A binder for this site on the S1-like domain-containing protein from Rubritalea had to cover exposed aliphatic and aromatic side chains while accommodating the charged groups and backbone amides scattered among them. The surface combined an N-terminal segment running into a strand, an asparagine-containing turn and a loop bearing two phenylalanines. All structures and binding effects described here were computed, and none was measured.

Target sequence: MKDAPIRTTATITAKRDDGETFIVTLPNGKTSLGHSQIKHKDYRDSLEIGDTVTVEMTPFDFEKARIIPTPAE

Starting antibody Fv: VH: QVQLPESGPRLVKPSETLSLTCSVSGESISNSFYYWTWIRQHPGKGLEWIGNIQYSGSADYSPSLKTRLTISIDTSKNQFYLRLNSATAADTAVYYCARLRVIMDKDRGIYVQLDVWGQGTTVTVSS VL: DIVMTQSPLSLPVTPGEPASISCRSSQSLVRSDGNNYLDWYLQKPGQSPQLLIYLASNRASGVPDRFSGSGSGTYFTLKISRVEAEDVGVYYCMQGFQAPLTFGQGTKVEIK

Predicted complex (target, then binder):
């Protein structure tokens, strides 16, 4: 990913067969491929369909979304 | 009502640093969907994208300028900056700041637009 | 870098007549979503550029319906069905497909 991603919320709408990636639905209703870094494995494994997550997306490559732990508010 | 006035010296001597400020008014500069952008227009020629910066301080530069170019941001002043070292006559242009907005639309999907532009400032590089 | 080539570079027009400007890109501007990442801007005399058309064919807010965009892949056209005096200025195509963002050379439209 490039160093300056956009950050938005998304909803887990499917788990993929690899157990490591998800289909996420973005605020505009479009989907993206959700993935996370290995350092967040425990967070990733806690995710369920219907959960709201924070994702990072790089400009010009919006087909992929990096799921990050939701920042504290 | 968002405005992006540019400011800085209009005359720069060759080999010196071209420095400009964009002051953002009417909204906070701190938004992850915005890329604060510099674009220049050479005399009698078209527009050239110089680079952009996100509020985090992460910048992206035109490959042709990146060795001389620094873009920076000060979120407490709601400003972002252009510095172009080792100026030459080829850097004479009208310089614009602009907002590159990432749009997430239900019908059109995700795309970018330069939706707000400053009025432009002319910088001349001459002895 | 994606090279954008406009034609013509100068377009004298008679008010009330149609006008057409073409833009060619050195590579396809279509993504897998089916969108063409090609925008059109107008710079009126003494003003900053303003968005006219985005994603090849969509008019920006407030843009009259005499402006229309078309095309796909590497070739795009901006049409003005009936030119008005306020339409004079320089028209630029721009690709929003990848960084660096690149513009065509501009087409100067003026009343003859």
């Amino acid at each position: 990913m490039k160093d300056a991603p956009i950050r938005t919320t998304a909803t887990i709408t499917a788990k993929r067969d690899d157990g490591e990636t998800f289909i996420v639905t973005l605020p505009n209703g479009k989907t993206s491929l959700g993935h996370s870094q290995i350092k967040h494995k425990d967070y990733r494994d806690s995710l369920e369909i219907g959960d709201t997550v924070t994702v990072e997306m790089t400009p010009f490559d919006f087909e992929k979304a990096r799921i990050i732990p939701t920042p504290a508010e | 009502q968002v405005q992006l006035p540019e400011s800085g010296p209009r005359l720069v001597k060759p080999s010196e640093t071209l420095s400009l400020t964009c002051s953002v008014s009417g909204e906070s500069i701190s938004n992850s969907f915005y890329y604060w952008t510099w674009i220049r227009q050479h005399p009698g020629k078209g527009l050239e994208w110089i680079g952009n910066i996100q509020y985090s301080g992460s910048a992206d530069y035109s490959p042709s300028l990146k060795t001389r170019l620094t873009i920076s941001i000060d979120t407490s002043k709601n400003q972002f900056y252009l510095r172009l070292n080792s100026a030459t006559a080829a850097d004479t242009a009208v310089y614009y700041c602009a907002r590159l907005r990432v749009i997430m639309d239900k019908d059109r999907g995700i795309y970018v637009q330069l939706d707000v532009w400053g009025q432009g400032t002319t910088v001349t590089v001459s002895s | 870098d994606i090279v954008m080539t406009q034609s013509p570079l100068s377009l004298p027009v008679t008010p009330g007549e149609p006008a057409s400007i073409s833009c060619r890109s050195s590579q396809s501007l279509v993504r897998s979503d089916g969108n063409n990442y090609l925008d059109w801007y107008l710079q009126k005399p003494g003003q900053s550029p303003q968005l006219l058309i985005y994603l090849a064919s969509n008019r920006a807010s407030g843009v009259p319906d005499r402006f229309s965009g078309s095309g796909s892949g590497t070739y795009f056209t901006l049409k003005i069905s009936r030119v008005e005096a306020e339409d004079v200025g320089v028209y630029y195509c721009m690709q929003g497909f990848q960084a660096p963002l690149t513009f065509g050379q501009g087409t100067k439209v003026e009343i003859k």

Antibody residues carry the prefix H: (heavy chain) or L: (light chain), and unprefixed residues belong to the target. Numbering is sequential along each chain and follows no antibody scheme. Each variant was built on and compared with the baseline, the best design up to that point.

H:Tyr35Phe + H:Val112Ala made predicted binding much weaker. In CDR-H1, H:Tyr35 had hydrogen-bonded to the Ala4 backbone and rested against Ala4, Ile6 and Pro59, while H:Val112 in CDR-H3 had only grazed Phe60. The variant could not be placed reliably on the target. Phenylalanine lacks the hydroxyl needed for that bond, a plausible cost, but the smaller side chain at H:112 may also have contributed.

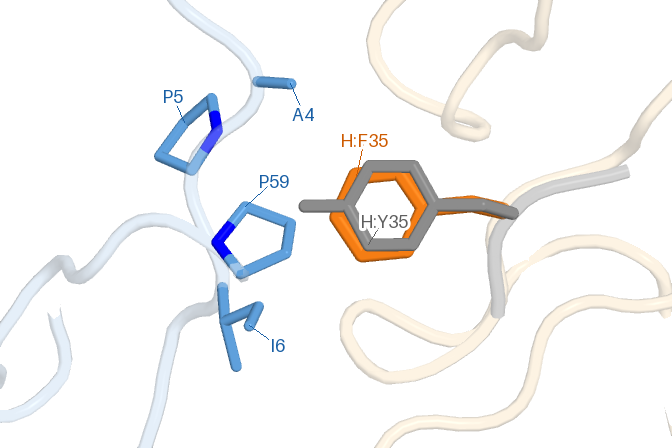
H:Tyr35Phe is shown with Ala4, Pro5, Ile6 and Pro59, with the old side chain gray, the new one orange and target residues blue, as throughout the close-ups. Each close-up shows one of several predicted models, with close polar atoms joined by dashes; a bond that most other predictions lack is treated as absent in the text.

With H:Phe33Leu + L:Arg31Leu, predicted affinity decreased sharply. The ring of H:Phe33 in CDR-H1 had covered Ile6 and Thr8, and L:Arg31 in CDR-L1 had both lain against Phe60 and hydrogen-bonded to its backbone. Leucine offers neither a broad aromatic face nor a side-chain donor, so either swap could have been harmful. No dependable model of the complex emerged.

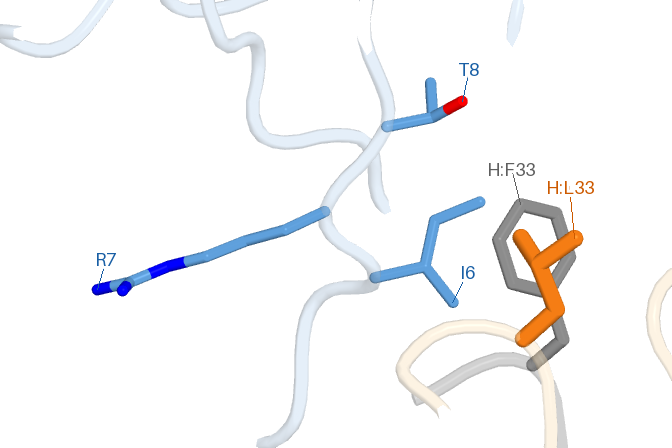
H:Phe33Leu is shown with Ile6, Arg7 and Thr8.

H:Asp60Tyr + L:Arg31Phe led to far weaker predicted binding. H:Asp60 in CDR-H2 had made only marginal contact with Lys2. Phenylalanine at L:31 could in principle stack with Phe60, but could not reproduce the arginine's bond to the backbone. The variant's position on the target was uncertain, and that loss could not be separated from the added bulk at H:60.

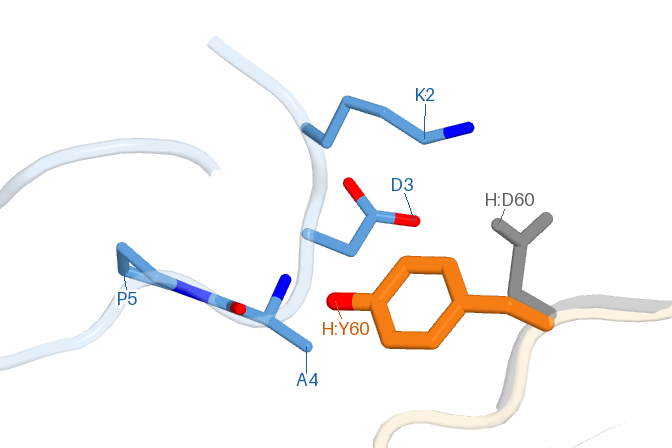
H:Asp60Tyr is shown with Lys2, Asp3, Ala4 and Pro5, with the variant laid onto the earlier design's pose.

H:Ser58Val + L:Gly96Asn increased predicted affinity and became the baseline. In CDR-H2, serine had touched Ala4, whereas valine reached Asp3 as well. Position L:96 in CDR-L3 only brushed Phe60, before and after. Nearby, H:Ser32 gained contact with Ile6 as H:Tyr35 lost it. Wider coverage of the N-terminal segment may have helped, as might a less flexible CDR-L3, but neither swap was tested alone.

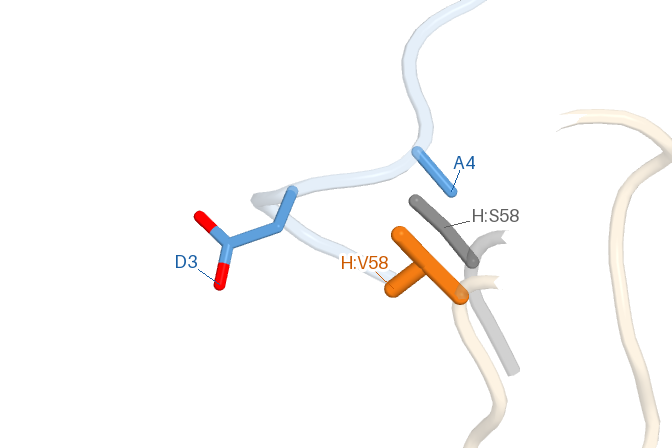
H:Ser58Val is shown with Asp3 and Ala4.

After H:Ala59Tyr, predicted binding was much weaker. This CDR-H2 alanine had no consistent contact with the target, and tyrosine achieved only a glancing one with Lys2. The contacts did not explain so large a loss, although the bulky ring may have disturbed the loop.

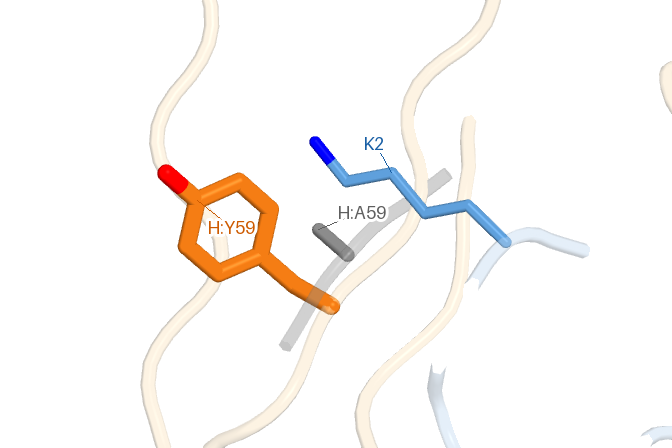
H:Ala59Tyr is shown with Lys2.

H:Val58Arg + L:Gln98Trp decreased predicted affinity. Arginine kept the contact with Ala4 and replaced valine's packing against Asp3 with a hydrogen bond to its backbone, while H:Tyr35 regained Ile6. In CDR-L3, glutamine had skimmed Phe60, but tryptophan found no stable partner. The new bond did not yield a net gain, perhaps because ordering a long, charged side chain was costly or because the tryptophan fitted poorly.

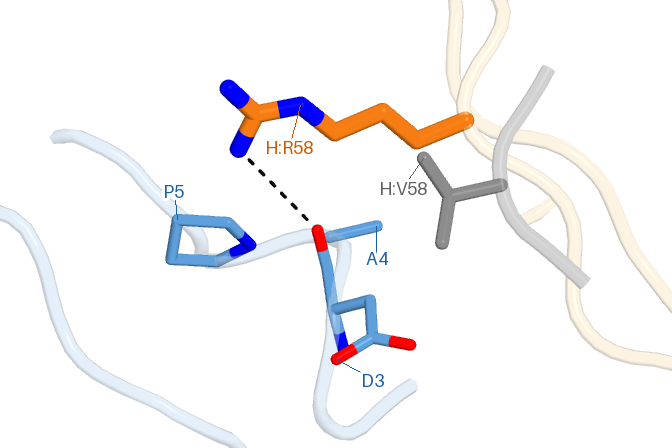
H:Val58Arg is shown with Asp3, Pro5 and Ala4.

Predicted binding was essentially unchanged by H:Lys106Arg, and the baseline was retained. Both side chains at this CDR-H3 position sat at the fringe of Asn28 and Lys30. The swap preserved the positive charge and added no interaction, consistent with a peripheral role.

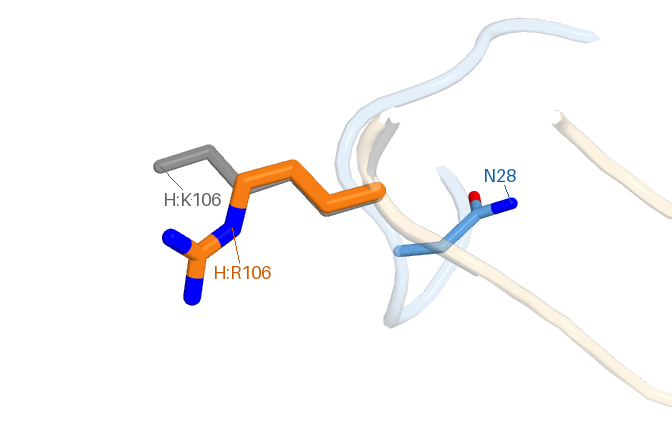
H:Lys106Arg is shown with Asn28.

H:Gly109Ser made predicted binding stronger and was carried forward. Glycine at this CDR-H3 position had scarcely reached Asn28 and Lys30, whereas the serine hydrogen-bonded to Asn28 through its own backbone. Its neighbors also closed in, H:Arg108 against Gly29 and Lys30, and H:Ile110 against Lys30. Because the new bond came from the main chain, serine probably acted by favoring a loop shape that matched the target's turn. As a lone swap, it could be credited with the gain.

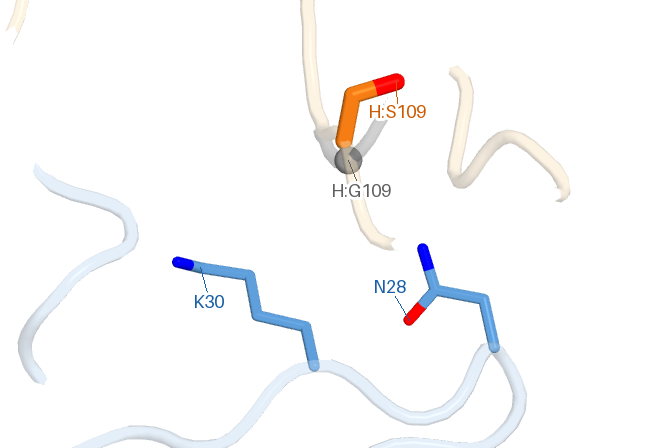
H:Gly109Ser is shown with Asn28 and Lys30.

H:Ser32Met caused a large decrease in predicted affinity. Serine in CDR-H1 had touched Ile6 and hydrogen-bonded to the Arg7 backbone, while methionine lay against both residues without the bond. H:Phe33 lost Thr8, and H:Tyr35 and H:Asn52 lost the contacts they had by then formed with Met1. Gains elsewhere did not compensate: H:Val112 met Phe62, L:Ala99 met Phe60, and L:Ser32 hydrogen-bonded to Glu63. The strand's exposed backbone apparently suited a small polar partner better than a long nonpolar one.

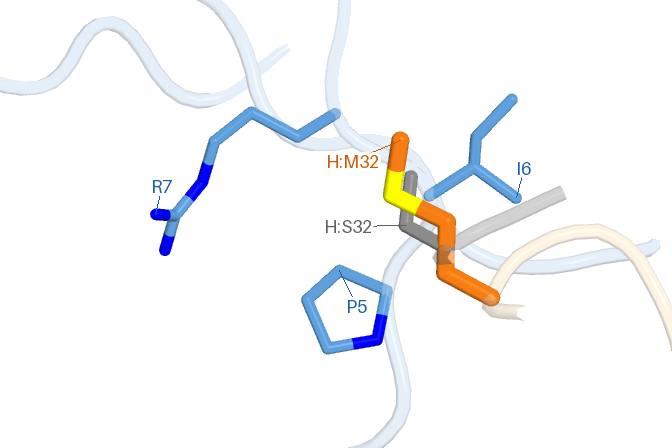
H:Ser32Met is shown with Pro5, Ile6 and Arg7.

For H:Tyr35Trp + L:Arg31Val, predicted binding was far weaker. In the baseline, H:Tyr35 had contacted Met1, Ala4 and Pro59 and bonded to the Ala4 backbone. Tryptophan is larger and holds its donor in a different place, while valine has neither the reach nor the polarity that L:Arg31 had used at Phe60. Both backbone bonds were thus at risk, though no reliable complex was obtained to confirm their loss.

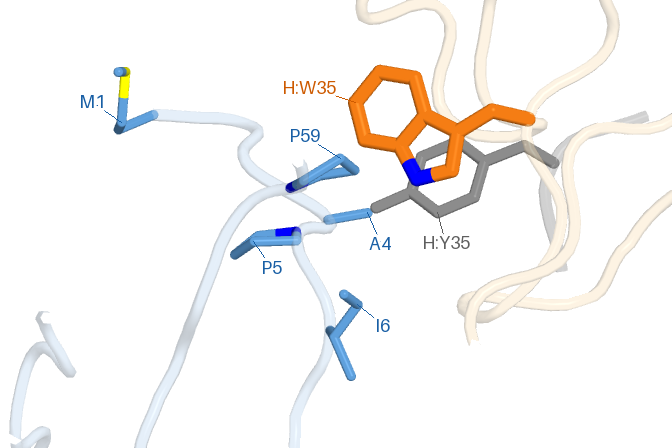
H:Tyr35Trp is shown with Met1, Ala4, Pro5, Ile6 and Pro59.

Predicted affinity decreased with H:Asn52Trp. The CDR-H2 asparagine had rested against Met1, and tryptophan engaged Phe60 instead. H:Tyr35 and H:Leu100 also lost Met1, H:Asp60 lost its hydrogen bond to the Met1 backbone, and L:Asp33 came close to the similarly charged Glu63. The new aromatic contact seemed too small a return for dislodging the target's N-terminus and bringing two carboxylates together.

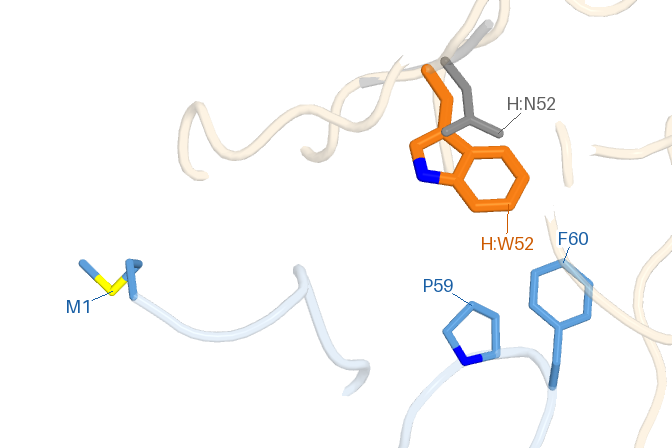
H:Asn52Trp is shown with Met1, Pro59 and Phe60.

H:Val58Ser + L:Ala99Leu gave stronger predicted binding and replaced the baseline. The restored serine kept Ala4 but gave up Asp3. In CDR-L3, where alanine had hardly reached Phe60, leucine bridged Phe60 and Asp3. H:Tyr35 and H:Gln54 took over contact with Ile6 from H:Ser32. The gain came even though H:Tyr35 and H:Asn52 lost Met1 and H:Asp60 approached the like charge of Asp3. Leucine filling space beside Phe60 was a plausible cause, but the reversion at H:58 could have shared in it.

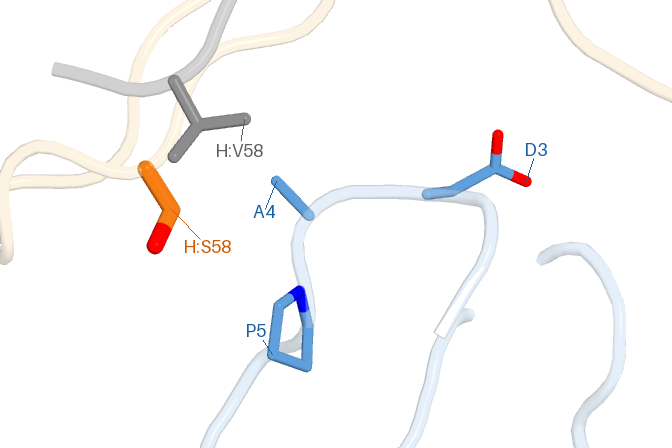
H:Val58Ser is shown with Asp3, Ala4 and Pro5.

H:Ser58Gly + L:Leu101Gly decreased predicted affinity greatly. The swaps removed the side chains that had met Ala4 from CDR-H2 and Phe60 from CDR-L3, and the model no longer settled on a trustworthy binding arrangement. Glycine could have left gaps and loosened both loops, but the share due to each swap was unknown.

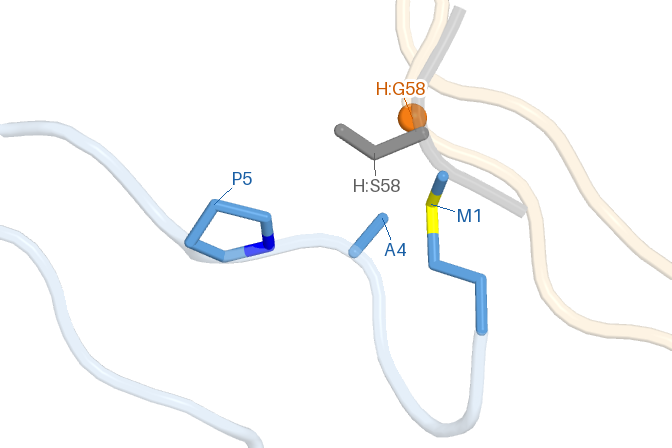
H:Ser58Gly is shown with Met1, Ala4 and Pro5.

Much weaker predicted binding followed H:Arg108Leu + L:Tyr37Asp. H:Arg108 had lain along Gly29 and Lys30, and L:Tyr37 in CDR-L1 against Phe62. Neither replacement kept a lasting contact, and H:Met104 lost Leu26 while H:Ile110 lost Lys30. Leucine may have been too short to follow the turn, and a small carboxylate is a poor partner for a phenyl ring, so either could have contributed.

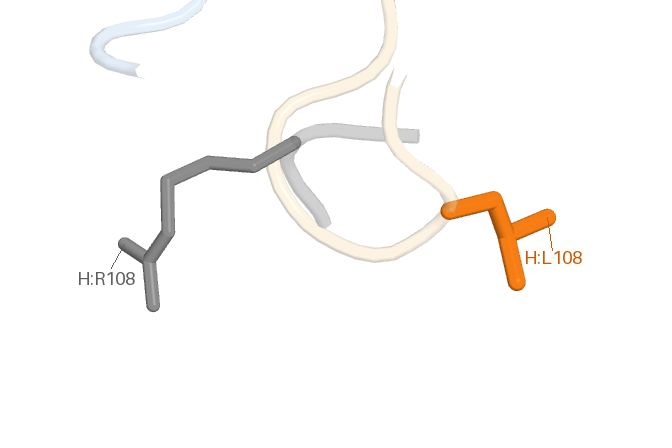
H:Arg108Leu is shown with the old binder laid onto the new pose and no target residue close enough to be drawn.

With H:Val102Met + L:Arg31Asn, predicted affinity decreased steeply. The compact H:Val102 in CDR-H3 had fitted against Ile6 and Pro59, where a longer methionine might have been crowded. L:Arg31 had by now spanned Phe60 and Phe62 while keeping its backbone bond. Asparagine can donate a hydrogen bond but is much shorter. The variant had no well-defined placement, leaving both explanations open.

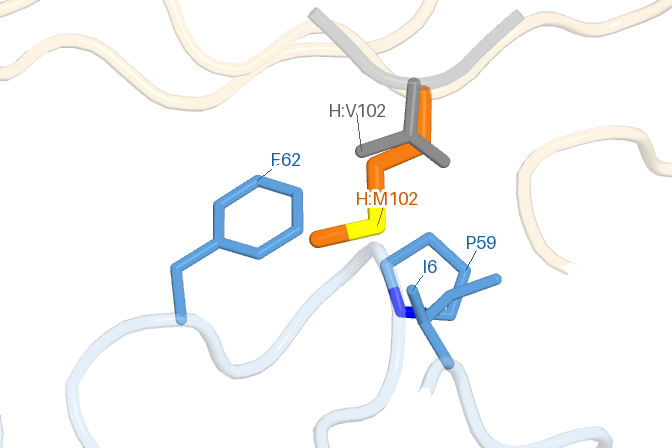
H:Val102Met is shown with Ile6, Pro59 and Phe62.

The best design overall was the baseline produced by H:Val58Ser + L:Ala99Leu. It differed from the start by H:Gly109Ser + L:Gly96Asn + L:Ala99Leu, since H:58 had returned to serine. Its predicted binding was far stronger than that of the starting antibody, and its interface was modelled with confidence.

Best design: VH: QVQLPESGPRLVKPSETLSLTCSVSGESISNSFYYWTWIRQHPGKGLEWIGNIQYSGSADYSPSLKTRLTISIDTSKNQFYLRLNSATAADTAVYYCARLRVIMDKDRSIYVQLDVWGQGTTVTVSS VL: DIVMTQSPLSLPVTPGEPASISCRSSQSLVRSDGNNYLDWYLQKPGQSPQLLIYLASNRASGVPDRFSGSGSGTYFTLKISRVEAEDVGVYYCMQNFQLPLTFGQGTKVEIK

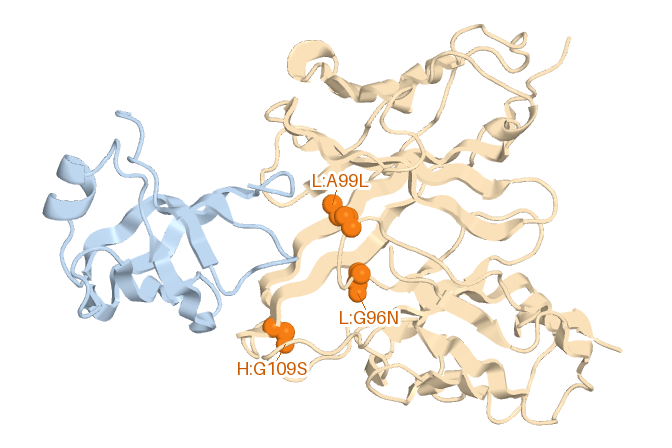
The whole final complex is shown with the target pale blue, the binder pale orange and the side chains that differ from the start as orange spheres.

Taken together, the predictions favored a binder that paired close nonpolar contact with hydrogen bonds to the target's backbone. Along Ala4 to Thr8, this meant a small hydroxyl side chain at H:32 for Arg7, an aromatic ring at H:33 over Ile6 and Thr8, tyrosine at H:35 for Ala4, and a compact hydrophobe at H:102 against Ile6 and Pro59. H:58 accommodated serine or valine. From Leu26 to Lys30, the preferred CDR-H3 had serine rather than glycine at H:109, joining H:Asp105 in backbone bonding to Asn28, with the long side chains of H:Met104, H:Arg108 and H:Ile110 alongside. Phe60 and Phe62 were best enclosed by leucines at L:99 and L:101, tyrosine at L:37 and arginine at L:31, while L:Ser32 bonded to Glu63.

The predictions argued against bulky replacements at H:32, H:52 and H:59, each of which was unfavorable alone. They also counseled against replacing H:Tyr35 or L:Arg31, or trimming the side chains around the two phenylalanines. Every such variant had much weaker predicted binding, although each carried a second swap, so the evidence for any single one of these positions remained indirect.